A nanobody against a calponin-homology domain

Target, a calponin-homology (CH) domain-containing protein from Hexacorallia: MTDSLPTTQNTKLKIGAKWDDEVVSDVCAWITKMTGDSLAHGDQDEFAKSLKTGTTLCKLANAIQPGVIKKPHLNPGKMGFKMMENIGWFVNFIKSYGVQEEYIFVTVDLYEKRNVWGVVLALRALKDKVAEKSG

Starting binder, a 115-residue nanobody: EVQLVESGGGLVQAGESLRLSCAASGSVSSIHAMGWYRQPPGKQREGVAAITKKDDIDYAESVKGRFAISKANAKNTVYLQMNSLRPEDTAVYYCKVWSTLGDYWGQGTQVTVSS

The two are predicted to dock like this:
């Protein structure tokens, strides 16, 4: 547990852990508090659909660090590349904000639903990092 | 890692066509979408077209009906057929890949459309 990480905490993040409704609810409540956006999270598919446009994620980034995402696509419509841009800008933000490498997801983890649980873990890590920096 | 090689840019007259190519190599099985962006002189980079592994296609409104994106999976290559070119299409065109390893950009290829 303490000594064999290629990064900081690799083993506890990469295991095929089951979807944990309590973790998801906590993360969603925090995001709603920060952005005012409601998130559906009854299952992985609903959670991913709620975040797919990346608009809420960009709002979250700008709520944490005003102006960090200069011109988010707040109304991307059906334009997939605008949604993927939003998600990518958010991923770049959480890296620069200091979220640990093992929690960093990639655009397709969310957009293609390849690793939705990993997205939840990244958001929890971000929440924790925000609390840490607020003292 | 994914490595991208772009080709097909150049100087053409308005109304003419060009075909851009972007060949991916390296960890190509990680690729889930490929696309094209462009940066006009003095402007920000903007999305042009994208195609996913599932063949979902997006176009910017400004190029719809004139540009066509396609792929050759056996060559891990994406193409942008650019028809009815206009001076406002002048830009550096960049290939982009979205993959499970991260997002990758090409170095860009210049397209110049003279009136």
């Amino acid at each position: 547990m303490t000594d064999s990480l290629p990064t900081t905490q690799n083993t506890k993040l990469k295991i095929g852990a089951k979807w944990d409704d309590e973790v998801v609810s906590d993360v969603c409540a925090w995001i709603t508090k920060m952005t005012g956006d409601s998130l559906a999270h009854g299952d992985q598919d609903e959670f991913a659909k709620s975040l797919k446009t990346g608009t809420t994620l960009c709002k979250l980034a700008n709520a944490i660090q005003p102006g960090v995402i200069k011109k988010p696509h707040l109304n991307p419509g059906k334009m997939g590349f605008k949604m993927m841009e939003n998600i990518g800008w958010f991923v770049n933000f959480i890296k620069s904000y200091g979220v640990q490498e093992e929690y960093i997801f990639v655009t397709v983890d969310l957009y293609e639903k390849r690793n939705v649980w990993g997205v939840v873990l990244a958001l929890r890590a971000l929440k924790d990092k925000v609390a840490e920096k607020s003292g | 890692e994914v490595q991208l090689v772009e080709s097909g840019g150049g100087l053409v007259q308005a109304g003419e066509s060009l075909r851009l190519s972007c060949a991916a190599s390296g960890s190509v099985s990680s690729i889930h979408a490929m696309g094209w962006y462009r940066q006009p002189p003095g402007k920000q980079r903007e999305g042009v077209a994208a195609i996913t592994k599932k063949d979902d296609i997006d176009y910017a409104e400004s190029v719809k009906g004139r540009f066509a994106i396609s792929k050759a999976n056996a060559k891990n290559t994406v193409y942008l057929q650019m028809n009815s070119l206009r001076p406002e299409d002048t830009a550096v065109y960049y290939c982009k890949v979205w993959s499970t390893l991260g997002d990758y950009w090409g170095q860009g290829t210049q397209v110049t459309v003279s009136s």

The site lay mostly on helices, taking in target G80, F81, M84, E85 and G88 along one stretch and T107, V108, Y111 and E112 along another. Target K71, K78, M79, V106 and R114 contributed from loops. Numbers run sequentially along each chain and follow no antibody scheme. Every structure and outcome here was predicted by a model, and none was checked by experiment.

At the start, the binder's CDR2 met target F81 through A50 and D58. D58 also rested against target M79 and G80, and hydrogen-bonded to the backbone of G80 and F81. Framework residue Y37 lay against target E85, and H32 in CDR1 against target V108 and R114. In CDR3, W98 covered target M84 and T107, T100 leaned on target R114, and D103 hydrogen-bonded to target T107. Each trial mutated the template, meaning the best design so far, and was judged against it.

Trial 1 was D58E/G102K, and in the prediction it seemed to hurt binding. The longer glutamate kept the aspartate's contacts with target M79, G80 and F81, backbone hydrogen bonds included. In CDR3, the lysine at 102 only grazed target V106, as the glycine had. The contacts therefore did not explain the loss, and neither mutation could be singled out.

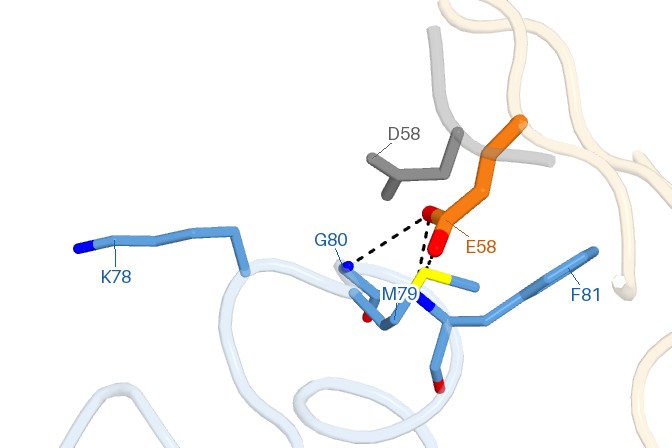
Binder mutation D58E beside target K78, M79, G80 and F81, with the old side chain in gray, the new one in orange and the target's residues in blue. In every panel, a dashed line is a polar contact in that particular model; the discussion ignores those that don't recur across predictions.

Carrying D58K/Y59W, the nanobody of trial 2 was predicted to be a far weaker binder than the template. Lysine at 58 still touched target F81, but lost M79, G80 and the backbone hydrogen bonds. A carboxylate can accept hydrogen bonds from backbone NH groups and a lysine's amine cannot, which offered a likely reason. Next door in CDR2, the tyrosine had brushed target M79 and F81, while the tryptophan brushed only F81. Across the interface, binder H32 left target R114 and hydrogen-bonded to E112.

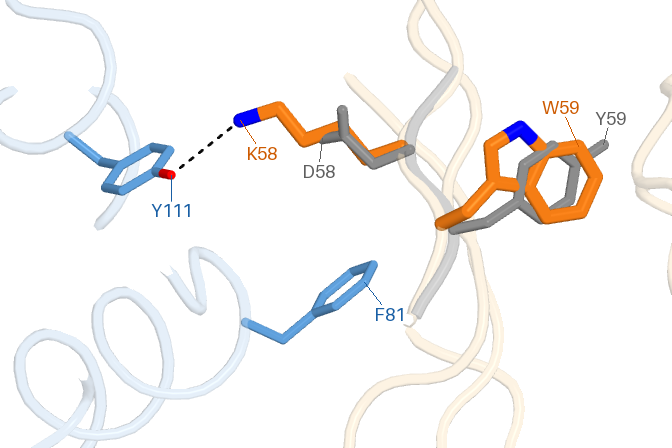
D58K/Y59W near target F81 and Y111, with the old binder laid onto the new pose.

With H32F/D58E in place in trial 3, the modelled binding was about as good as the template's. Phenylalanine at 32 stayed on target V108 and traded R114 for E112. Glutamate at 58 kept its packing and its hydrogen bond to the backbone of target G80, though not the one to F81, and binder Q44 came to rest against target K71. Either both mutations were tolerated or their effects cancelled.

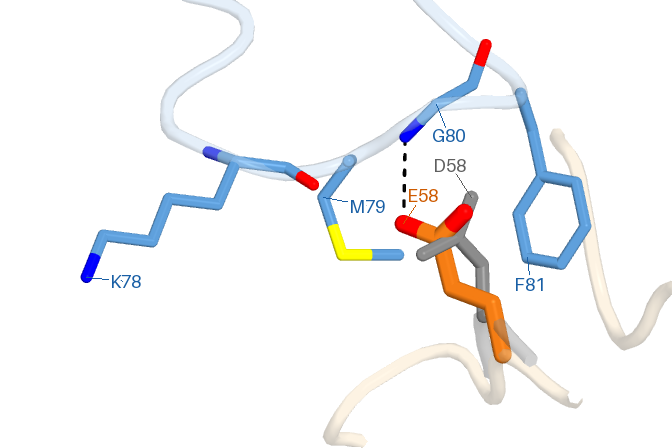
D58E beside target K78, M79, G80 and F81.

Against the template, the T100G variant of trial 4 roughly tied on predicted affinity. Removing the threonine side chain took away its contact with target R114, leaving a glycine that just skimmed target V106 and V108. That contact apparently counted for little. A tie was not enough to replace the template, so T100 stayed.

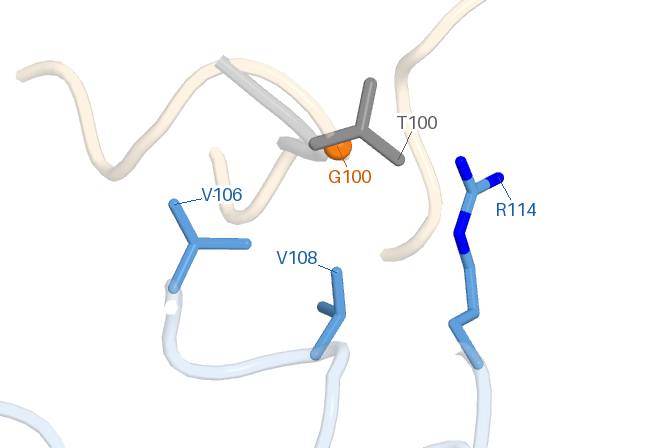
T100G near target V106, V108 and R114.

Trial 5 combined H32N/T100G, which appeared to weaken the computed binding. Asparagine at 32 kept the histidine's contacts with target V108 and R114, reached E112 too, and formed a hydrogen bond to R114. G100 sat only lightly against target V106, V108 and R114, while binder Y37 gained a hydrogen bond to target E85. Since T100G alone had been neutral, suspicion fell on the asparagine, at least in this pairing. The contacts gave no clear reason, and the added hydrogen bonds had not translated into a gain.

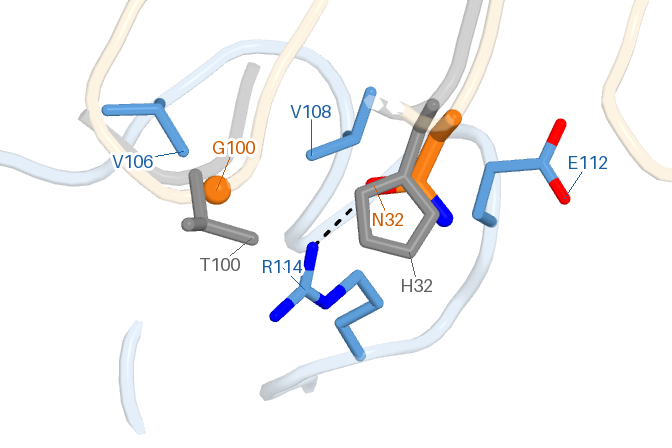
H32N/T100G with target V106, V108, E112 and R114.

With the single mutation S99V, trial 6 gave what was expected to be a much weaker binder. The serine, in CDR3, had made only glancing contact with target V106 and V108, yet the valine variant could not be placed on the target with confidence. One possibility is that the small, polar serine supported the shape of the loop carrying W98 and D103, and that a branched, nonpolar side chain disturbed it.

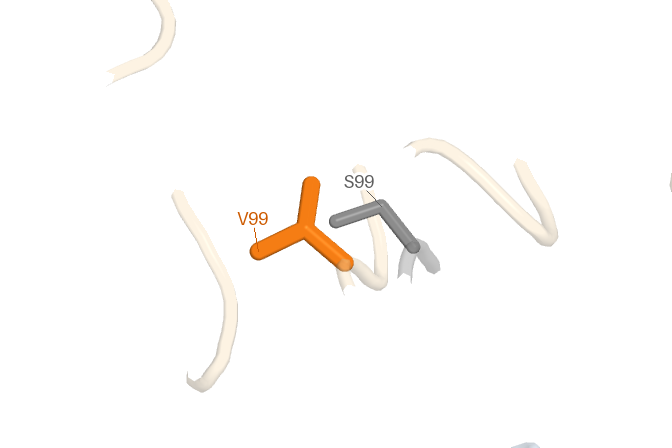
S99V, with no target residue close enough to be drawn.

Once D58G/W98F was introduced in trial 7, the target was predicted to be engaged far worse than by the template. Again no reliable pose emerged, so there were no new contacts to read. Glycine removed the side chain that had met target M79, G80 and F81, and phenylalanine offered a smaller ring where tryptophan had covered target M84 and T107. Either loss could have been costly, and the trial did not separate them.

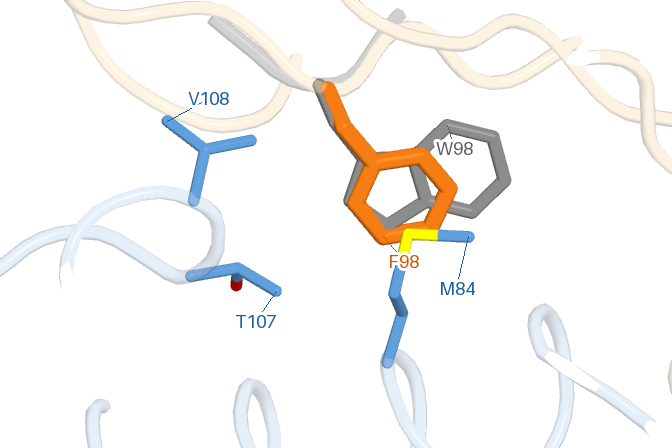
W98F with target M84, T107 and V108.

In trial 8, the A50S variant beat the template on predicted affinity. Serine sat against target F81 just as alanine had, adding a hydroxyl with little extra bulk. The only other change was that binder D58 lost its hydrogen bond to the F81 backbone, so the contacts did not account for the gain. Still, the mutation had been made alone and could take the credit. A50S was carried forward in the new template.

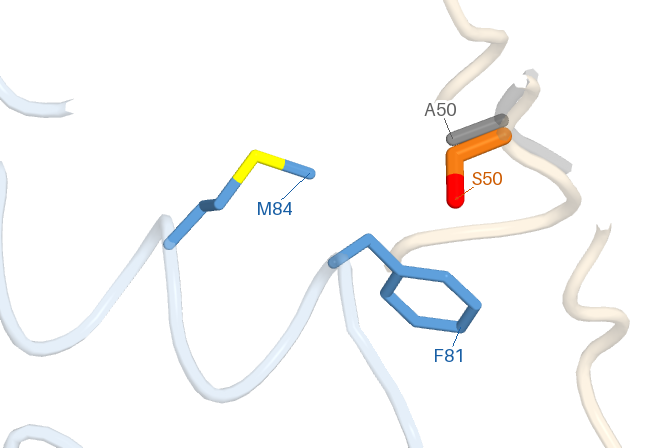
A50S beside target F81 and M84.

Trial 9, S50Q/T100P, looked very damaging to the modelled binding. Glutamine still touched target F81, proline added target V108 to the threonine's contact with R114, and binder D58 recovered its bond to the F81 backbone. However, the template's contacts between binder A33 and target M84, and between binder W98 and target F81, were lost. The longer side chain at 50 may have held the surfaces apart, although proline could also have reshaped CDR3.

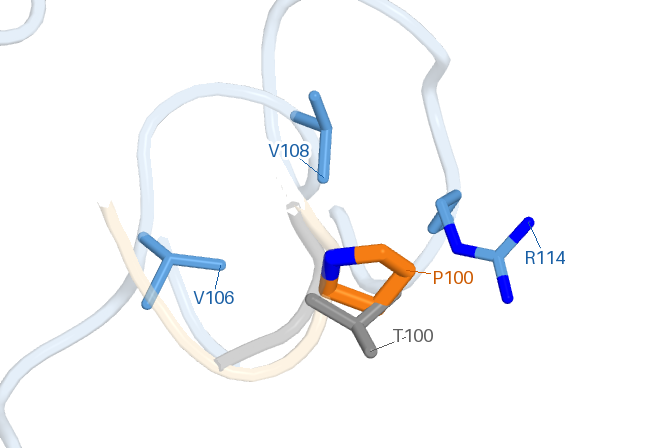
T100P near target V106, V108 and R114.

Carrying S50N/T100I, the design in trial 10 was likewise computed to bind far more weakly than the template. Asparagine remained on target F81 and isoleucine on target R114, but binder A33 again came off M84, and binder W98 off F81. Two different amides at 50 had now accompanied the same losses, suggesting little spare room beside the F81 ring. Position 100 had changed both times, so this remained an inference.

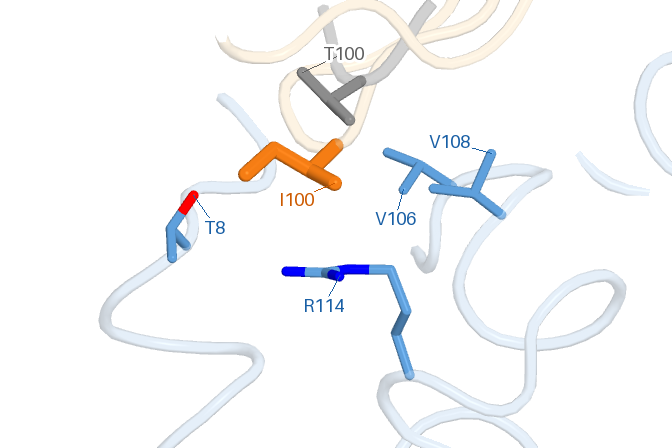
T100I near target T8, V106, V108 and R114.

With Y59L/D103P in trial 11, predicted engagement of the target fell far below the template's. Leucine at 59 brushed target M79 and F81 much as tyrosine had. Proline at 103 lost the aspartate's hydrogen bond to target T107 and made no lasting contact in its place. Binder S50 and W98 also slipped off target F81, and T100 off target R114. The proline was the likelier culprit, since it both removed a hydrogen-bond acceptor and restricted the backbone, but it was never tried alone.

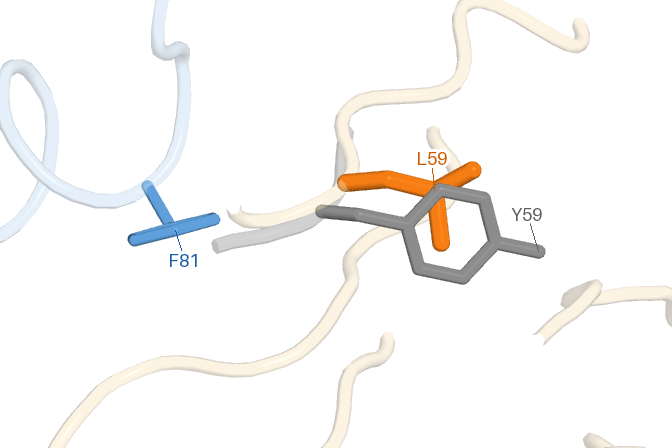
Y59L beside target F81.

Set against the template, the H32Q/Y59M variant of trial 12 came out ahead on predicted affinity. Glutamine kept the histidine's packing against target V108 and R114 and added a hydrogen bond to R114. Methionine at 59, like tyrosine, only skirted target M79 and F81. The new bond may have helped, but asparagine had also bonded to R114 in a design that fared worse. Glutamine's longer reach might have suited the spot better, or the methionine might have contributed. Both mutations joined A50S in the template.

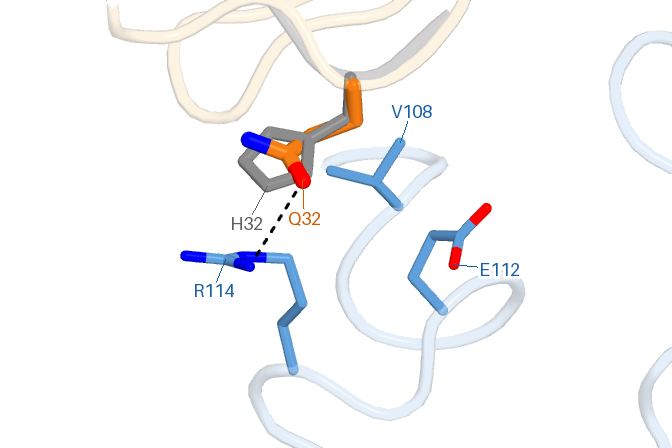
H32Q with target V108, E112 and R114.

Trial 13 made Q32F alone, and the prediction pointed to weaker binding. The ring lay against target V108 and R114, as glutamine had, and touched E112 as well, but it could not keep the hydrogen bond to R114. Placing a nonpolar ring by these charged side chains was apparently a poor exchange for that bond.

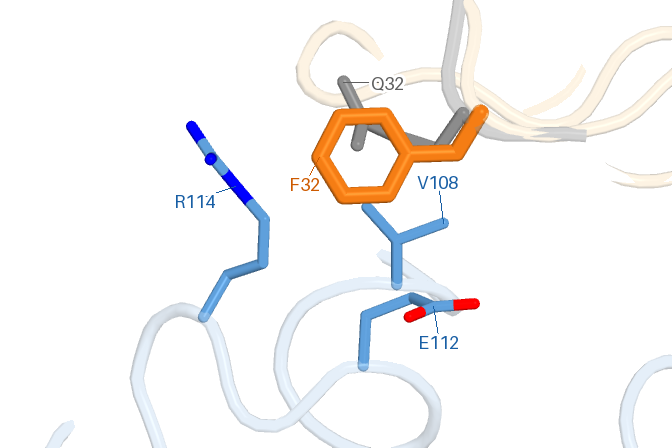
Q32F with target V108, E112 and R114.

Bearing Q32F/K54Y, the nanobody of trial 14 was predicted to be a stronger binder than the template. This time the phenylalanine left target R114 and settled against M84, V108, Y111 and E112, a more hydrophobic setting for an aromatic ring. In CDR2, where K54 had made no steady contact, tyrosine lightly touched target E112. Binder T100 gained target V108, while binder A33 lost target M84.

Comparison with trial 13 showed that K54Y made the difference when F32 was present. With so little contact of its own, the tyrosine may have acted indirectly, by favoring the new seat for the ring. Whether it would help without F32 was not tested. Both mutations were carried forward.

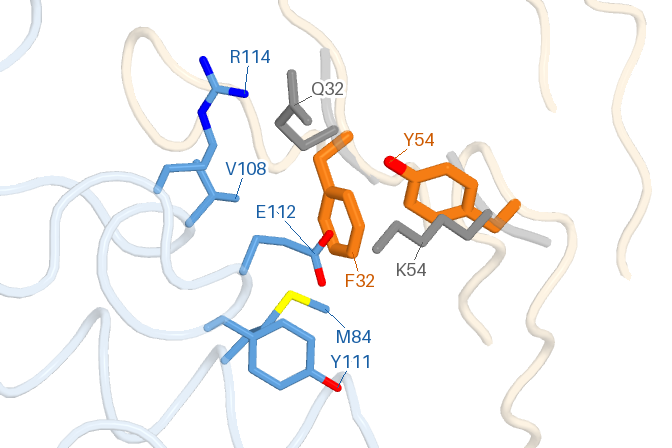
Q32F/K54Y with target M84, V108, Y111, E112 and R114.

Trial 15 was S50A/Y54R, which seemed to cut the predicted binding sharply. Arginine turned the tyrosine's light touch on target E112 into a salt bridge, and alanine stayed against target F81. At the F81 backbone, binder D58 regained its hydrogen bond, while binder Y37 lost one it had held in the template. Both mutations removed residues that had brought gains, so either or both could have been responsible. The salt bridge, perhaps weakened by competing water, did not make up the difference.

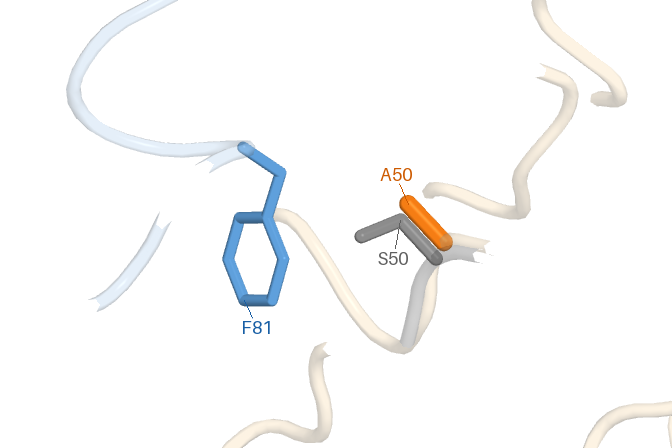
S50A beside target F81.

With F32P/D103R in trial 16, the target was expected to be held far less well than by the template. No trustworthy pose was found. Proline removed the ring that had spanned target M84, V108, Y111 and E112, and arginine put a long, positive side chain where aspartate had hydrogen-bonded to target T107. The blame could not be divided between them.

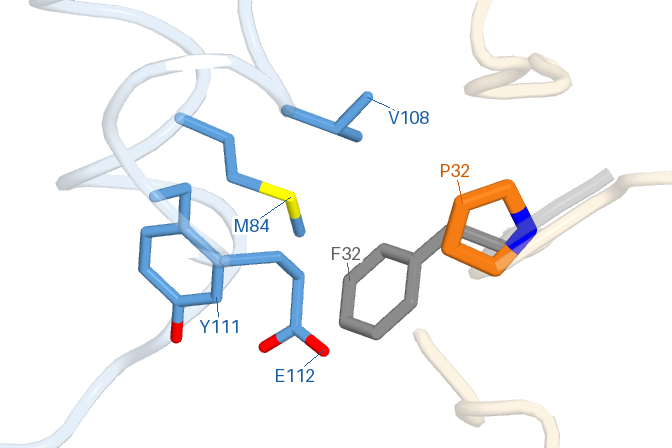
F32P with target M84, V108, Y111 and E112, the variant being laid onto the earlier design's pose.

The best design overall was that of trial 14, which differed from the start by H32F/A50S/K54Y/Y59M. Its interface was modelled with confidence, and it was predicted to bind far better than the starting nanobody.

Final binder: EVQLVESGGGLVQAGESLRLSCAASGSVSSIFAMGWYRQPPGKQREGVASITKYDDIDMAESVKGRFAISKANAKNTVYLQMNSLRPEDTAVYYCKVWSTLGDYWGQGTQVTVSS

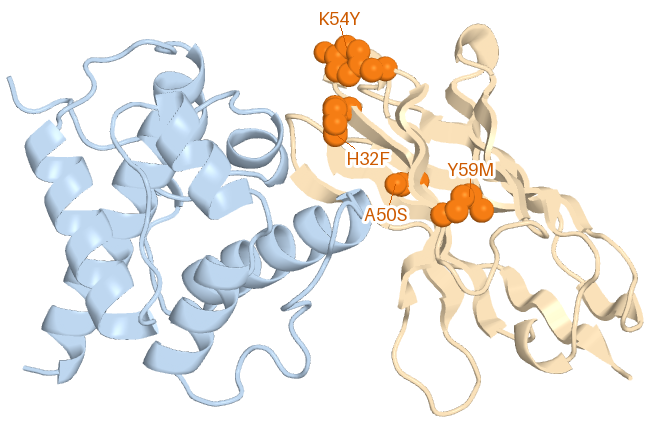
The whole final complex, with the target in pale blue, the binder in pale orange and the side chains that differ from the start as orange spheres.

What the predictions favored, then, was close packing over target F81, M84 and V108, with hydrogen bonds around the edges. At binder position 32 they favored phenylalanine seated against target M84, V108, Y111 and E112, provided tyrosine stood at 54. With lysine at 54, glutamine did better. Beside target F81, they favored a small serine at 50. The best design also retained W98 across target F81, M84 and T107, and hydrogen bonds from binder Y37 to the F81 backbone, from the acidic D58 to the G80 backbone and from the acidic D103 to T107. Position 100 tolerated losing its side chain, and methionine at 59 was kept without its own worth being isolated.

The predictions spoke most directly against valine in place of binder S99. With less certainty, because these mutations came in pairs, they disfavored larger amides at 50, loss of the acid at 58 or 103, a smaller ring at 98, arginine at 54 and proline at 32, 100 or 103. An extra hydrogen bond or salt bridge was not enough in itself to improve predicted binding.